# Side-chain replacements in a minibinder against an Oligoflexus TniQ family protein

The starting design is a 93-residue helical minibinder that rests its first and third helices against a TniQ family protein from Oligoflexus sp.

Target sequence: MSEGWPLHPTPYDHELLSQWIRRIAKVYGVSYYDFCQRVLGLDRIERLHLDYQPSEKTLDILSKGTRQPIELLRERNVTAQSHLIEKELEKGGSGDPELIWKITKNLAGEGWPLPI

Starting binder: SLEKLIKILIKNVVKLAKSILFSENGGDEKFEKEIKEIIKELGKYGKRIFKLIKKSKKKGKYSEETKKAVKEFLKFVKEMSEILILLVEEKLQ

This is the structural model for those sequences.
């Protein structure tokens, strides 16, 4: 499993990691949750955050198993896409990438956020 | 371009929310309603931001008001993402 899996679907354009992993698990006839736990070694928290802050360990396993460049896999999450937006915005001015990072890491369960 | 990146972000979070709805919903009407509301709000807010960016692009560099609006939108997307996680955590209880 970890040393190049024999057959796997390629990710769609801009597909998030969890969506791609669900398709891989289906090809091998296992549940998404079993694949995450047994193949990727993810606990519940790590699985819930796959599309926001995947660990380098997780990306390495996926890269080696699917023969996808790890650099491309680092882009397949909401945090990375938000960071790219901030950088693009900064071409015309400054943004605060650290603020976006802090918000993403700080999973406060208190109250529902309101748009301004 | 900024427009394309924002479009991609919105599509991905909506797809994630729909995936959660179909894989986690075991008939829970409150869960379904909350996820559908998140999808609806992401679409509405995204449309407003997309229109704002198109208007600002015609004037050259982005105004400070445009930058602030986009940053607030990114905060909204992050907050909606946190709510999605919390909803799934509650069902796993």
């Amino acid at each position: 499993m970890s040393e190049g899996w024999p057959l796997h679907p390629t990710p769609y354009d801009h597909e998030l990691l969890s969506q791609w992993i669900r398709r891989i698990a289906k090809v091998y006839g296992v549940s998404y949750y079993d694949f995450c736990q047994r193949v990727l070694g993810l606990d519940r928290i790590e699985r819930l955050h796959l599309d926001y802050q995947p660990s380098e360990k997780t990306l390495d396993i996926l890269s080696k198993g699917t023969r996808q460049p790890i650099e491309l896999l680092r882009e397949r999450n909401v945090t990375a896409q938000s960071h790219l937006i901030e950088k693009e915005l900064e071409k015309g001015g400054s943004g605060d990438p650290e603020l976006i990072w802090k918000i993403t890491k700080n999973l406060a369960g208190e109250g529902w956020p309101l748009p301004i | 371009s900024l427009e394309k990146l924002i479009k991609i972000l919105i599509k991905n979070v909506v797809k994630l929310a729909k995936s959660i709805l179909f894989s986690e919903n075991g008939g829970d009407e409150k869960f379904e309603k909350e996820i559908k509301e998140i999808i609806k709000e992401l679409g509405k807010y995204g449309k407003r931001i997309f229109k704002l960016i198109k208007k600002s692009k015609k004037k050259g560099k982005y105004s400070e008001e445009t930058k602030k609006a986009v940053k607030e939108f990114l905060k909204f997307v992050k907050e909606m993402s946190e709510i999605l996680i919390l909803l799934v955590e509650e069902k796993l209880q």

All structures here are models, and every effect on binding comes from a calculation on the interface rather than from an experiment.

Binder L2, L5, I6, L9, Y62, V70 and L74 gather around a target helix bearing I85 and L89. Midway along the interface, binder N12 hydrogen-bonds to target Q81 and the H14 backbone, while binder L16 lies against target Y52. At the far end, binder I85, V88 and L92 cover target L48 and R44. Each step modifies the template, meaning the best design so far.

## Step 1: S19->N/V88->S

With S19->N/V88->S, predicted binding is improved. In helix 1, S19 hydrogen-bonds to target Q19, whereas the longer N19 bonds to R22. In helix 3, V88 only touches target L48; S88 keeps that contact and adds hydrogen bonds to R44, including a backbone one. The binder resettles, and its S23 engages target R22 and Y33. Polar groups plausibly suit these arginines, though neither replacement can be credited separately. Both enter the template.

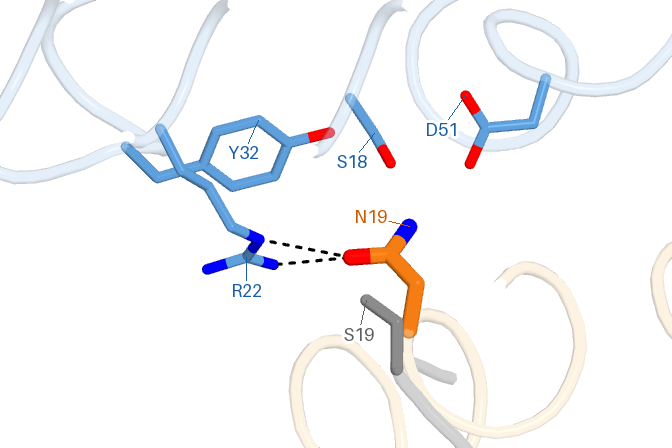
S19->N near target S18, R22, Y32 and D51, with the old binder overlaid on the new pose, the old side chain gray, the new one orange and target residues blue. Throughout, dashed lines are the polar contacts of just the one model drawn; the description keeps to bonds found in a majority of the models.

## Step 2: V70->I/S88->I

Predicted binding is sharply reduced by V70->I/S88->I. In helix 3, I70 meets target L89 just as valine does. I88 still touches target L48 but lacks serine's hydrogen bonds to R44. The binder moves, also breaking the bond from its N19 to target R22. Added bulk at either site could be responsible, and the template keeps V70 and S88.

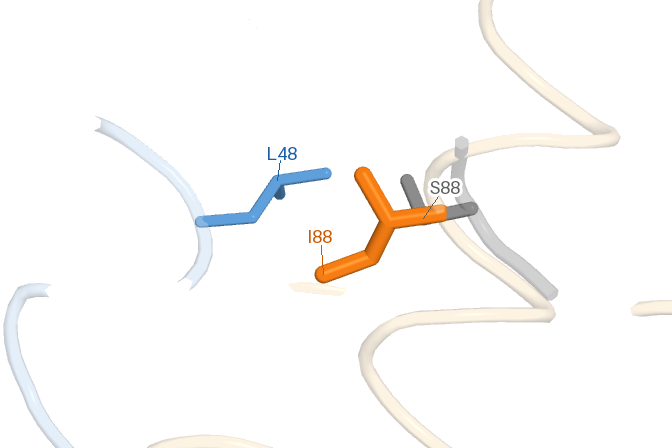
S88->I beside target L48, with the old binder overlaid on the new pose.

## Step 3: K47->E

K47->E leaves predicted binding greatly reduced. Neither side chain at this helix 2 position holds a lasting contact with the target. Even so, the binder repositions, and its L16, S23 and E24 lose interactions with target Y52, Y33 and R44, respectively. Local contacts do not explain this result. K47 stays.

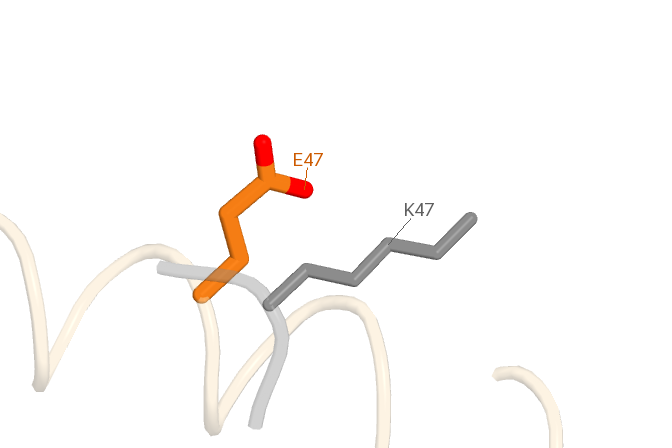
K47->E, with no target residue close enough to be drawn.

## Step 4: K61->S/Y62->E

For the loop pair K61->S/Y62->E, predicted binding is reduced. K61 only grazes the target around G92, and S61 has no persistent partner. Y62 lies over target L89 and G92, while E62 makes just a backbone-to-backbone hydrogen bond with G93 in an altered pose. Losing the ring's cover of L89 is a plausible cost, although the two effects are not separated. Neither replacement is kept.

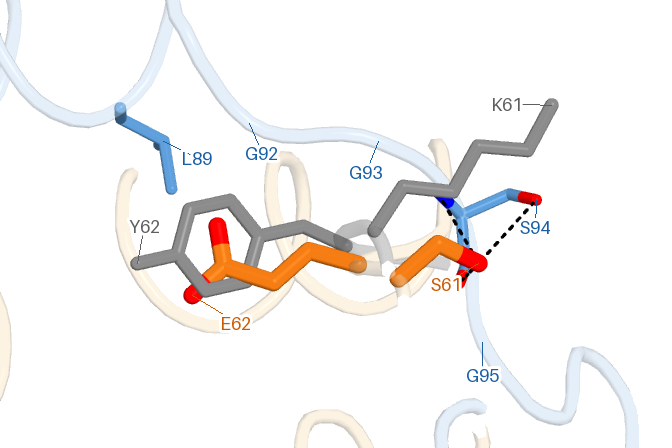
K61->S/Y62->E near target L89, G92 and G93, with the old binder overlaid on the new pose.

## Step 5: Y62->F

After Y62->F, predicted binding is strongly reduced. Only a hydroxyl is removed, yet the ring leaves target L89 and G92 for G93. The binder moves enough to break distant hydrogen bonds to target R22, Y33 and R44. An aromatic ring alone appears insufficient here, although no hydrogen bond from the tyrosine to the target explains why. Y62 remains.

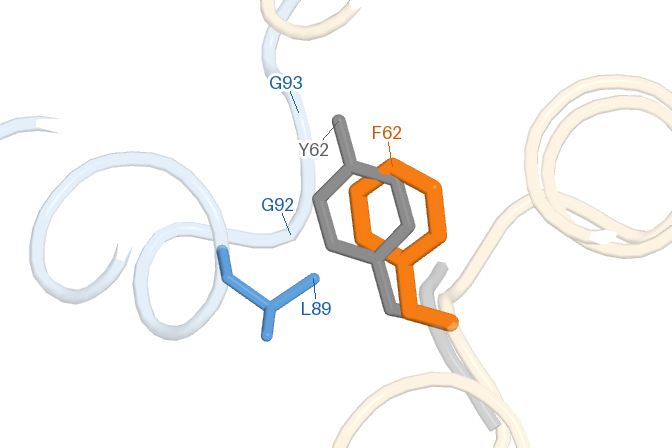
Y62->F near target L89, G92 and G93, with the old binder overlaid on the new pose.

## Step 6: S23->D

Predicted binding is improved when S23->D is made in the loop after helix 1. Serine's hydrogen bonds to target R22 and Y33 give way to salt bridges with R44 and R47 and a contact with L48. Neighboring binder E24 releases target R44 and settles against Y33. A carboxylate complements this arginine-rich patch, and the gain may reflect a better fit of the whole loop. D23 joins the template.

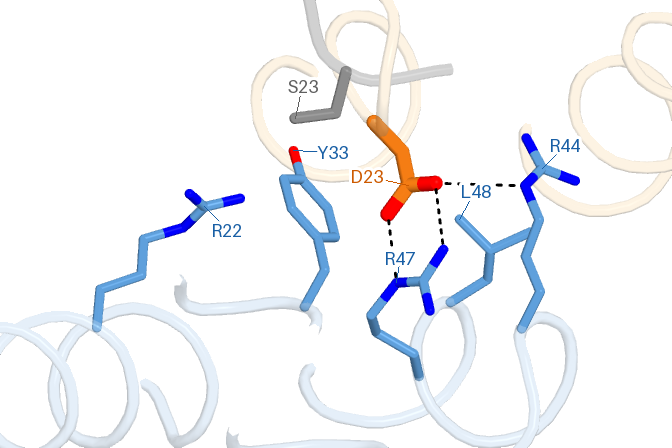
S23->D among target R22, Y33, R44, R47 and L48.

## Step 7: K71->G

K71->G leaves predicted binding essentially unchanged. This helix 3 lysine touches target L89 in the starting design but has no stable contact in the template, and glycine has none either. The side chain seems dispensable for the interface, though glycine generally destabilizes helices. The template retains K71.

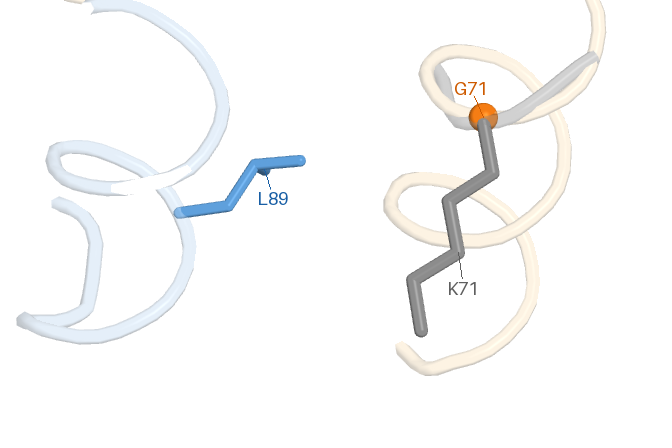
K71->G near target L89.

## Step 8: L5->F

With L5->F in helix 1, predicted binding is reduced. Leucine fits against target L84, I85 and E88; phenylalanine keeps the latter two but misses L84. Farther away, binder E24 loses target Y33 and R47, and binder V77 loses target V78. The flat ring probably matches this helical surface less well than a branched aliphatic chain. L5 is retained.

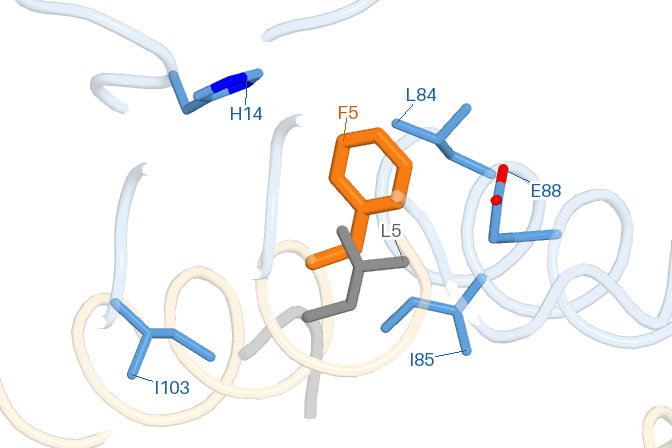
L5->F among target H14, L84, I85 and E88.

## Step 9: L2->V/E24->R

The outcome of L2->V/E24->R is reduced predicted binding. At the start of helix 1, V2 keeps leucine's contact with target E88 and adds L89. In the loop, R24 gives up glutamate's Y33 contact and R47 salt bridge and merely brushes target R44. The binder slides, pulling its L16 off target Y52 and V78. A positive charge among arginines is the likelier culprit, but it is not isolated. Both replacements are dropped.

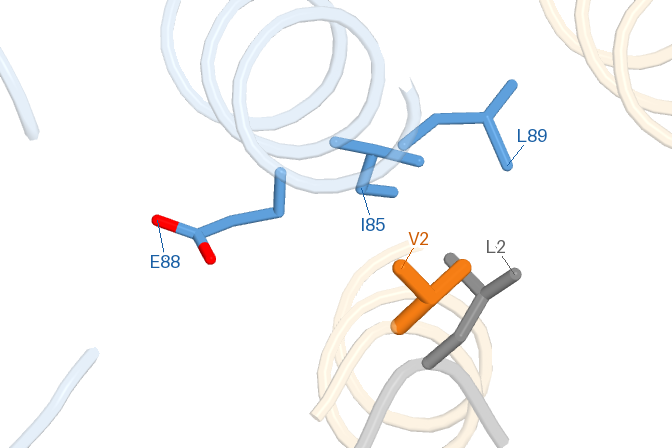
L2->V near target I85, E88 and L89, with the old binder overlaid on the new pose.

## Step 10: N12->H

N12->H causes a large reduction in predicted binding. Asparagine ties helix 1 to target Q81 and the H14 backbone. Histidine instead hydrogen-bonds to target D51 and Y52 and touches V78, while binder L16 loses these same partners as the pose changes. The ring appears to intrude on the leucine's site, and its new bonds do not compensate. N12 stays.

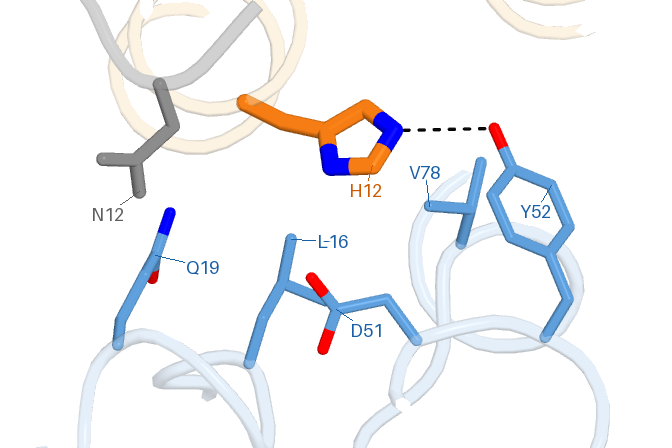
N12->H among target L16, D51, Y52 and V78, with the old binder overlaid on the new pose.

## Step 11: K67->H/S88->T

Predicted binding is about the same with K67->H/S88->T, both in helix 3. H67 preserves lysine's contact with target L89, adds S94 and hydrogen-bonds to the G93 backbone. T88 keeps target L48 but loses serine's bonds to R44, which forms a salt bridge with binder E24 instead. Gains and losses may cancel, and the S88 hydrogen bonds seem replaceable. The template stands.

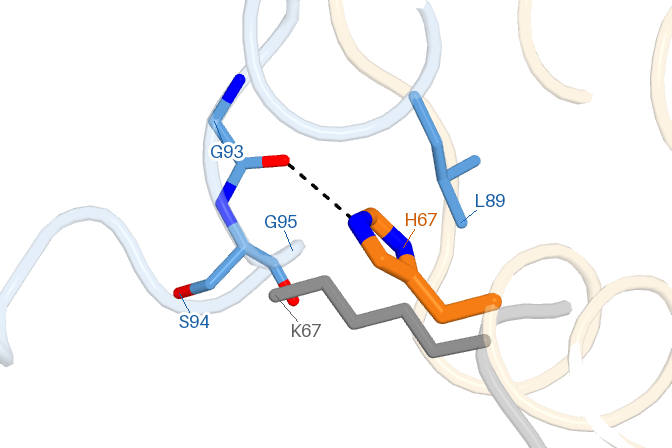
K67->H near target L89, G93 and S94.

## Step 12: D23->L/L92->F

D23->L/L92->F makes no appreciable difference to predicted binding. Loop residue L23 cannot form aspartate's salt bridges; it leans on target R22 and makes a backbone hydrogen bond to Y33. Binder E24 takes over target R44 and touches R47 and L48, which may offset the loss. At the end of helix 3, F92 rests against target R44 as leucine does. Neither replacement is adopted.

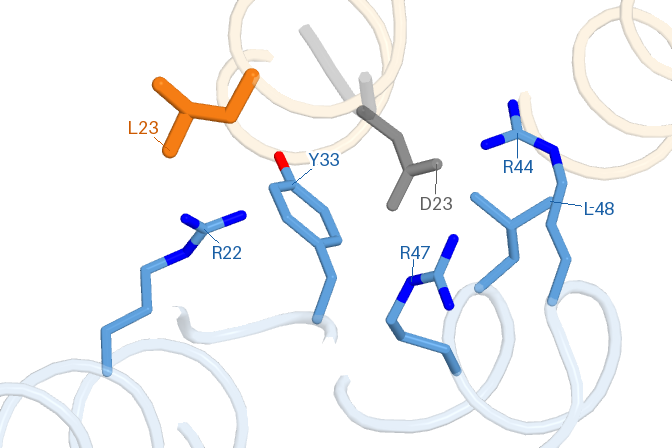
D23->L among target R22, Y33, R44, R47 and L48.

## Step 13: K15->V/D23->Y

With K15->V/D23->Y, predicted binding is effectively unchanged. In helix 1, K15 only skims target L16, whereas V15 sits against target L16 and Q19. Y23 trades aspartate's salt bridges for contact with target R22 and a backbone bond to Y33, and binder E24 again pairs with target R44. The loop apparently has more than one workable arrangement. K15 and D23 remain.

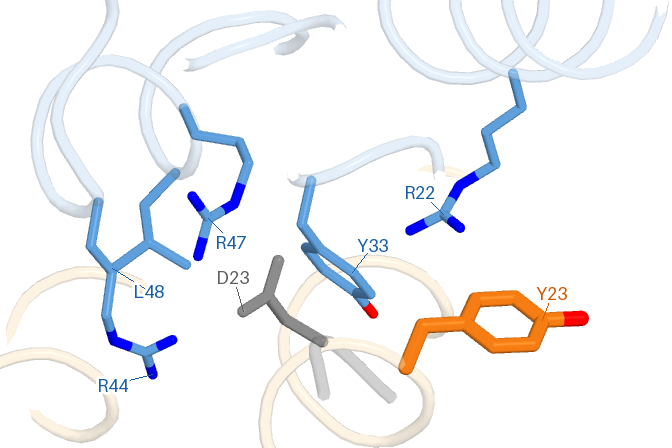
D23->Y, made alongside K15->V, among target R22, Y33, R44, R47 and L48.

## Step 14: L2->P

Predicted binding is heavily reduced by L2->P. Proline keeps leucine's contact with target E88 and also reaches L89, so little is lost locally. However, the binder changes position: its L16 and V77 leave target V78, and its S88 loses the backbone bond to R44. Valine also adds L89 and accompanies a displacement in step 9, so a shorter side chain here may seat helix 1 differently. L2 is kept.

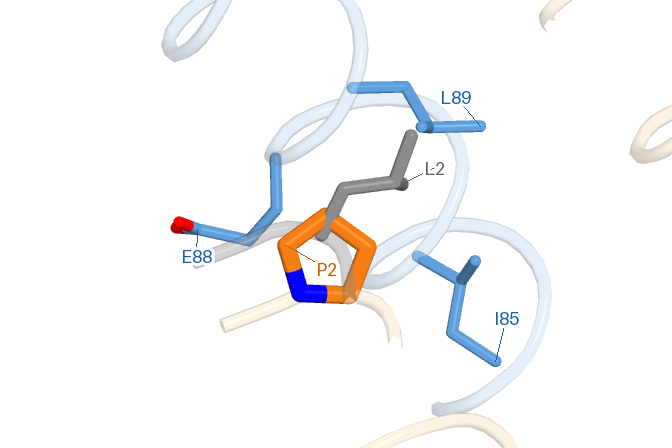
L2->P near target I85, E88 and L89.

## Step 15: L16->R/I85->M

Under L16->R/I85->M, predicted binding is much reduced. In helix 1, R16 gains a salt bridge to target D51 and a hydrogen bond to the L48 backbone, but loses leucine's contact with V78. In helix 3, M85 touches only H49 of isoleucine's target partners L48, H49 and Y52. The binder reorients, and its D23 exchanges target R44 and R47 for R22. Lost nonpolar packing may outweigh the new charge pair, with the blame unresolved between the replacements. Both are discarded.

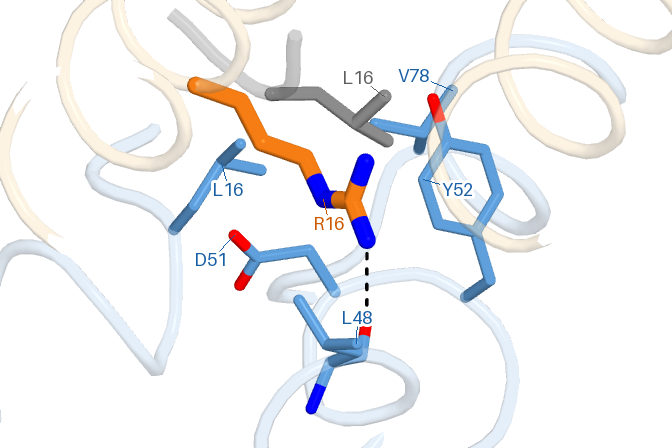
L16->R among target L48, D51, Y52 and V78.

## Step 16: D23->Y

On its own, D23->Y leaves predicted binding roughly unchanged. Tyrosine lies against target R22 in place of aspartate's bridges to R44 and R47, while binder E24 moves from target Y33 onto R47 and L48. Those bridges therefore look nonessential when a larger residue can use R22. Comparison with step 13 also suggests that K15->V contributes little. D23 stays in the template.

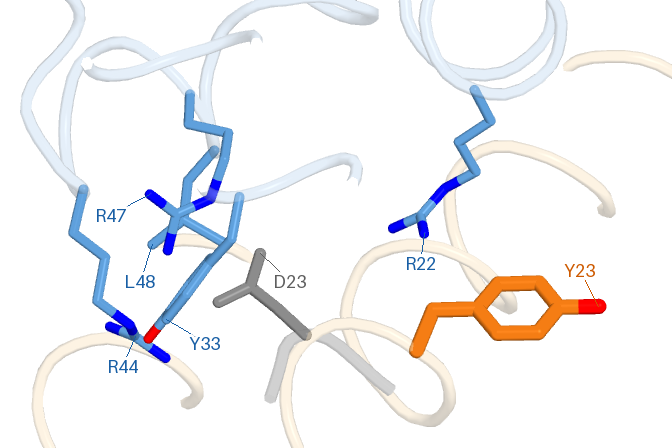
D23->Y alone among target R22, Y33, R44, R47 and L48.

## Step 17: I20->K/E24->Y

I20->K/E24->Y results in reduced predicted binding. Near the end of helix 1, isoleucine and lysine both make only glancing contact with target L48. Y24 finds no lasting partner, forfeiting glutamate's Y33 contact and R47 salt bridge. In the displaced pose, binder N19 loses its bond to target R22, and D23 turns from R44 to R22. As in step 9, removing the acid is a plausible cause, though the added lysine may also matter. Neither is carried forward.

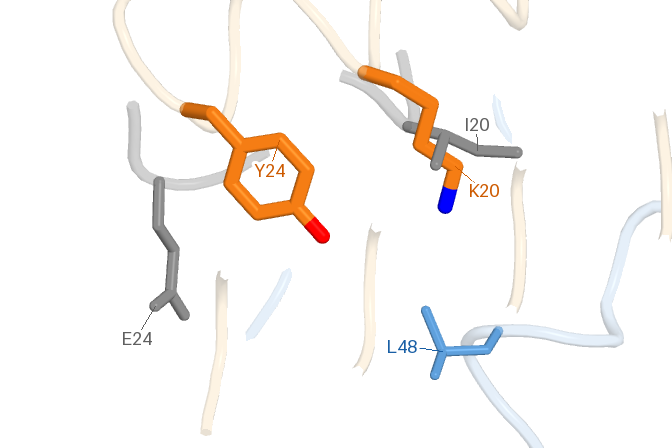
I20->K/E24->Y near target L48, with the old binder overlaid on the new pose.

## Step 18: Y62->K

With Y62->K, predicted binding is severely reduced. Lysine loses tyrosine's hold on target L89 and G92 and finds no substitute. The binder takes a different pose, with its I10, F50 and I53 meeting target L107, W101 and P97, respectively. Together with the glutamate and phenylalanine variants, this suggests that tyrosine helps set how the binder sits. Y62 is retained.

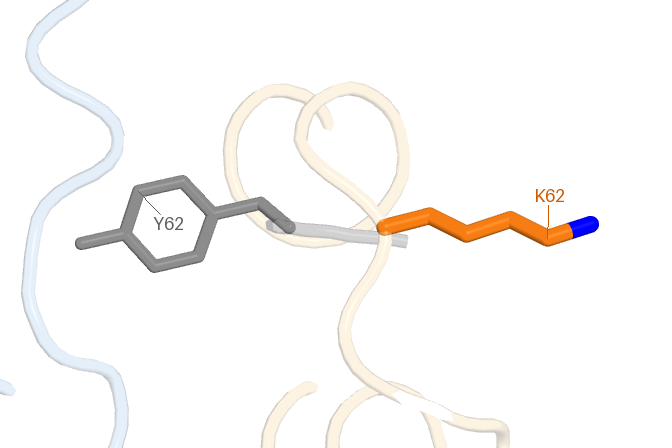
Y62->K with the old binder overlaid on the new pose and no target residue close enough to be drawn.

## The final design

The best design is the template from step 6, carrying S19->N/S23->D/V88->S. Its predicted binding is greatly improved over the start, and its interface is modelled with confidence.

Final binder: SLEKLIKILIKNVVKLAKNILFDENGGDEKFEKEIKEIIKELGKYGKRIFKLIKKSKKKGKYSEETKKAVKEFLKFVKEMSEILILLSEEKLQ

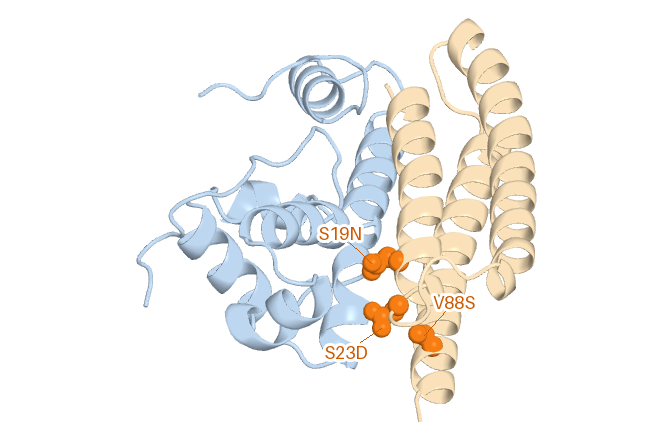
The whole final complex, with the target pale blue, the binder pale orange and side chains that differ from the start as orange spheres.

## What the predictions favor

Along the target helix bearing L84, I85 and L89, the predictions favor aliphatic binder side chains, including L2 and L5, with tyrosine at 62 covering target L89 and G92. In the middle, they favor the compact amide of binder N12 toward target H14 and Q81, and nonpolar binder L16 and I85 flanking target Y52.

Around target R22, R44 and R47, the preferred binder has N19, a small polar residue at 88 and an acid at 24, although that evidence comes from paired replacements. At binder position 23, aspartate outperforms serine, but tyrosine does about as well, as does leucine alongside F92. Binder positions 15, 67, 71 and 92 appear tolerant of the changes tried.

The predictions argue against proline at binder position 2, rings at 5 or 12, replacing Y62, and reversing the charge of K47 despite its lack of contacts. Less certainly, they disfavor arginine at 16 or 24 and extra bulk at 70 and 88 together. New local contacts repeatedly fail to improve predicted binding when the rest of the binder is displaced.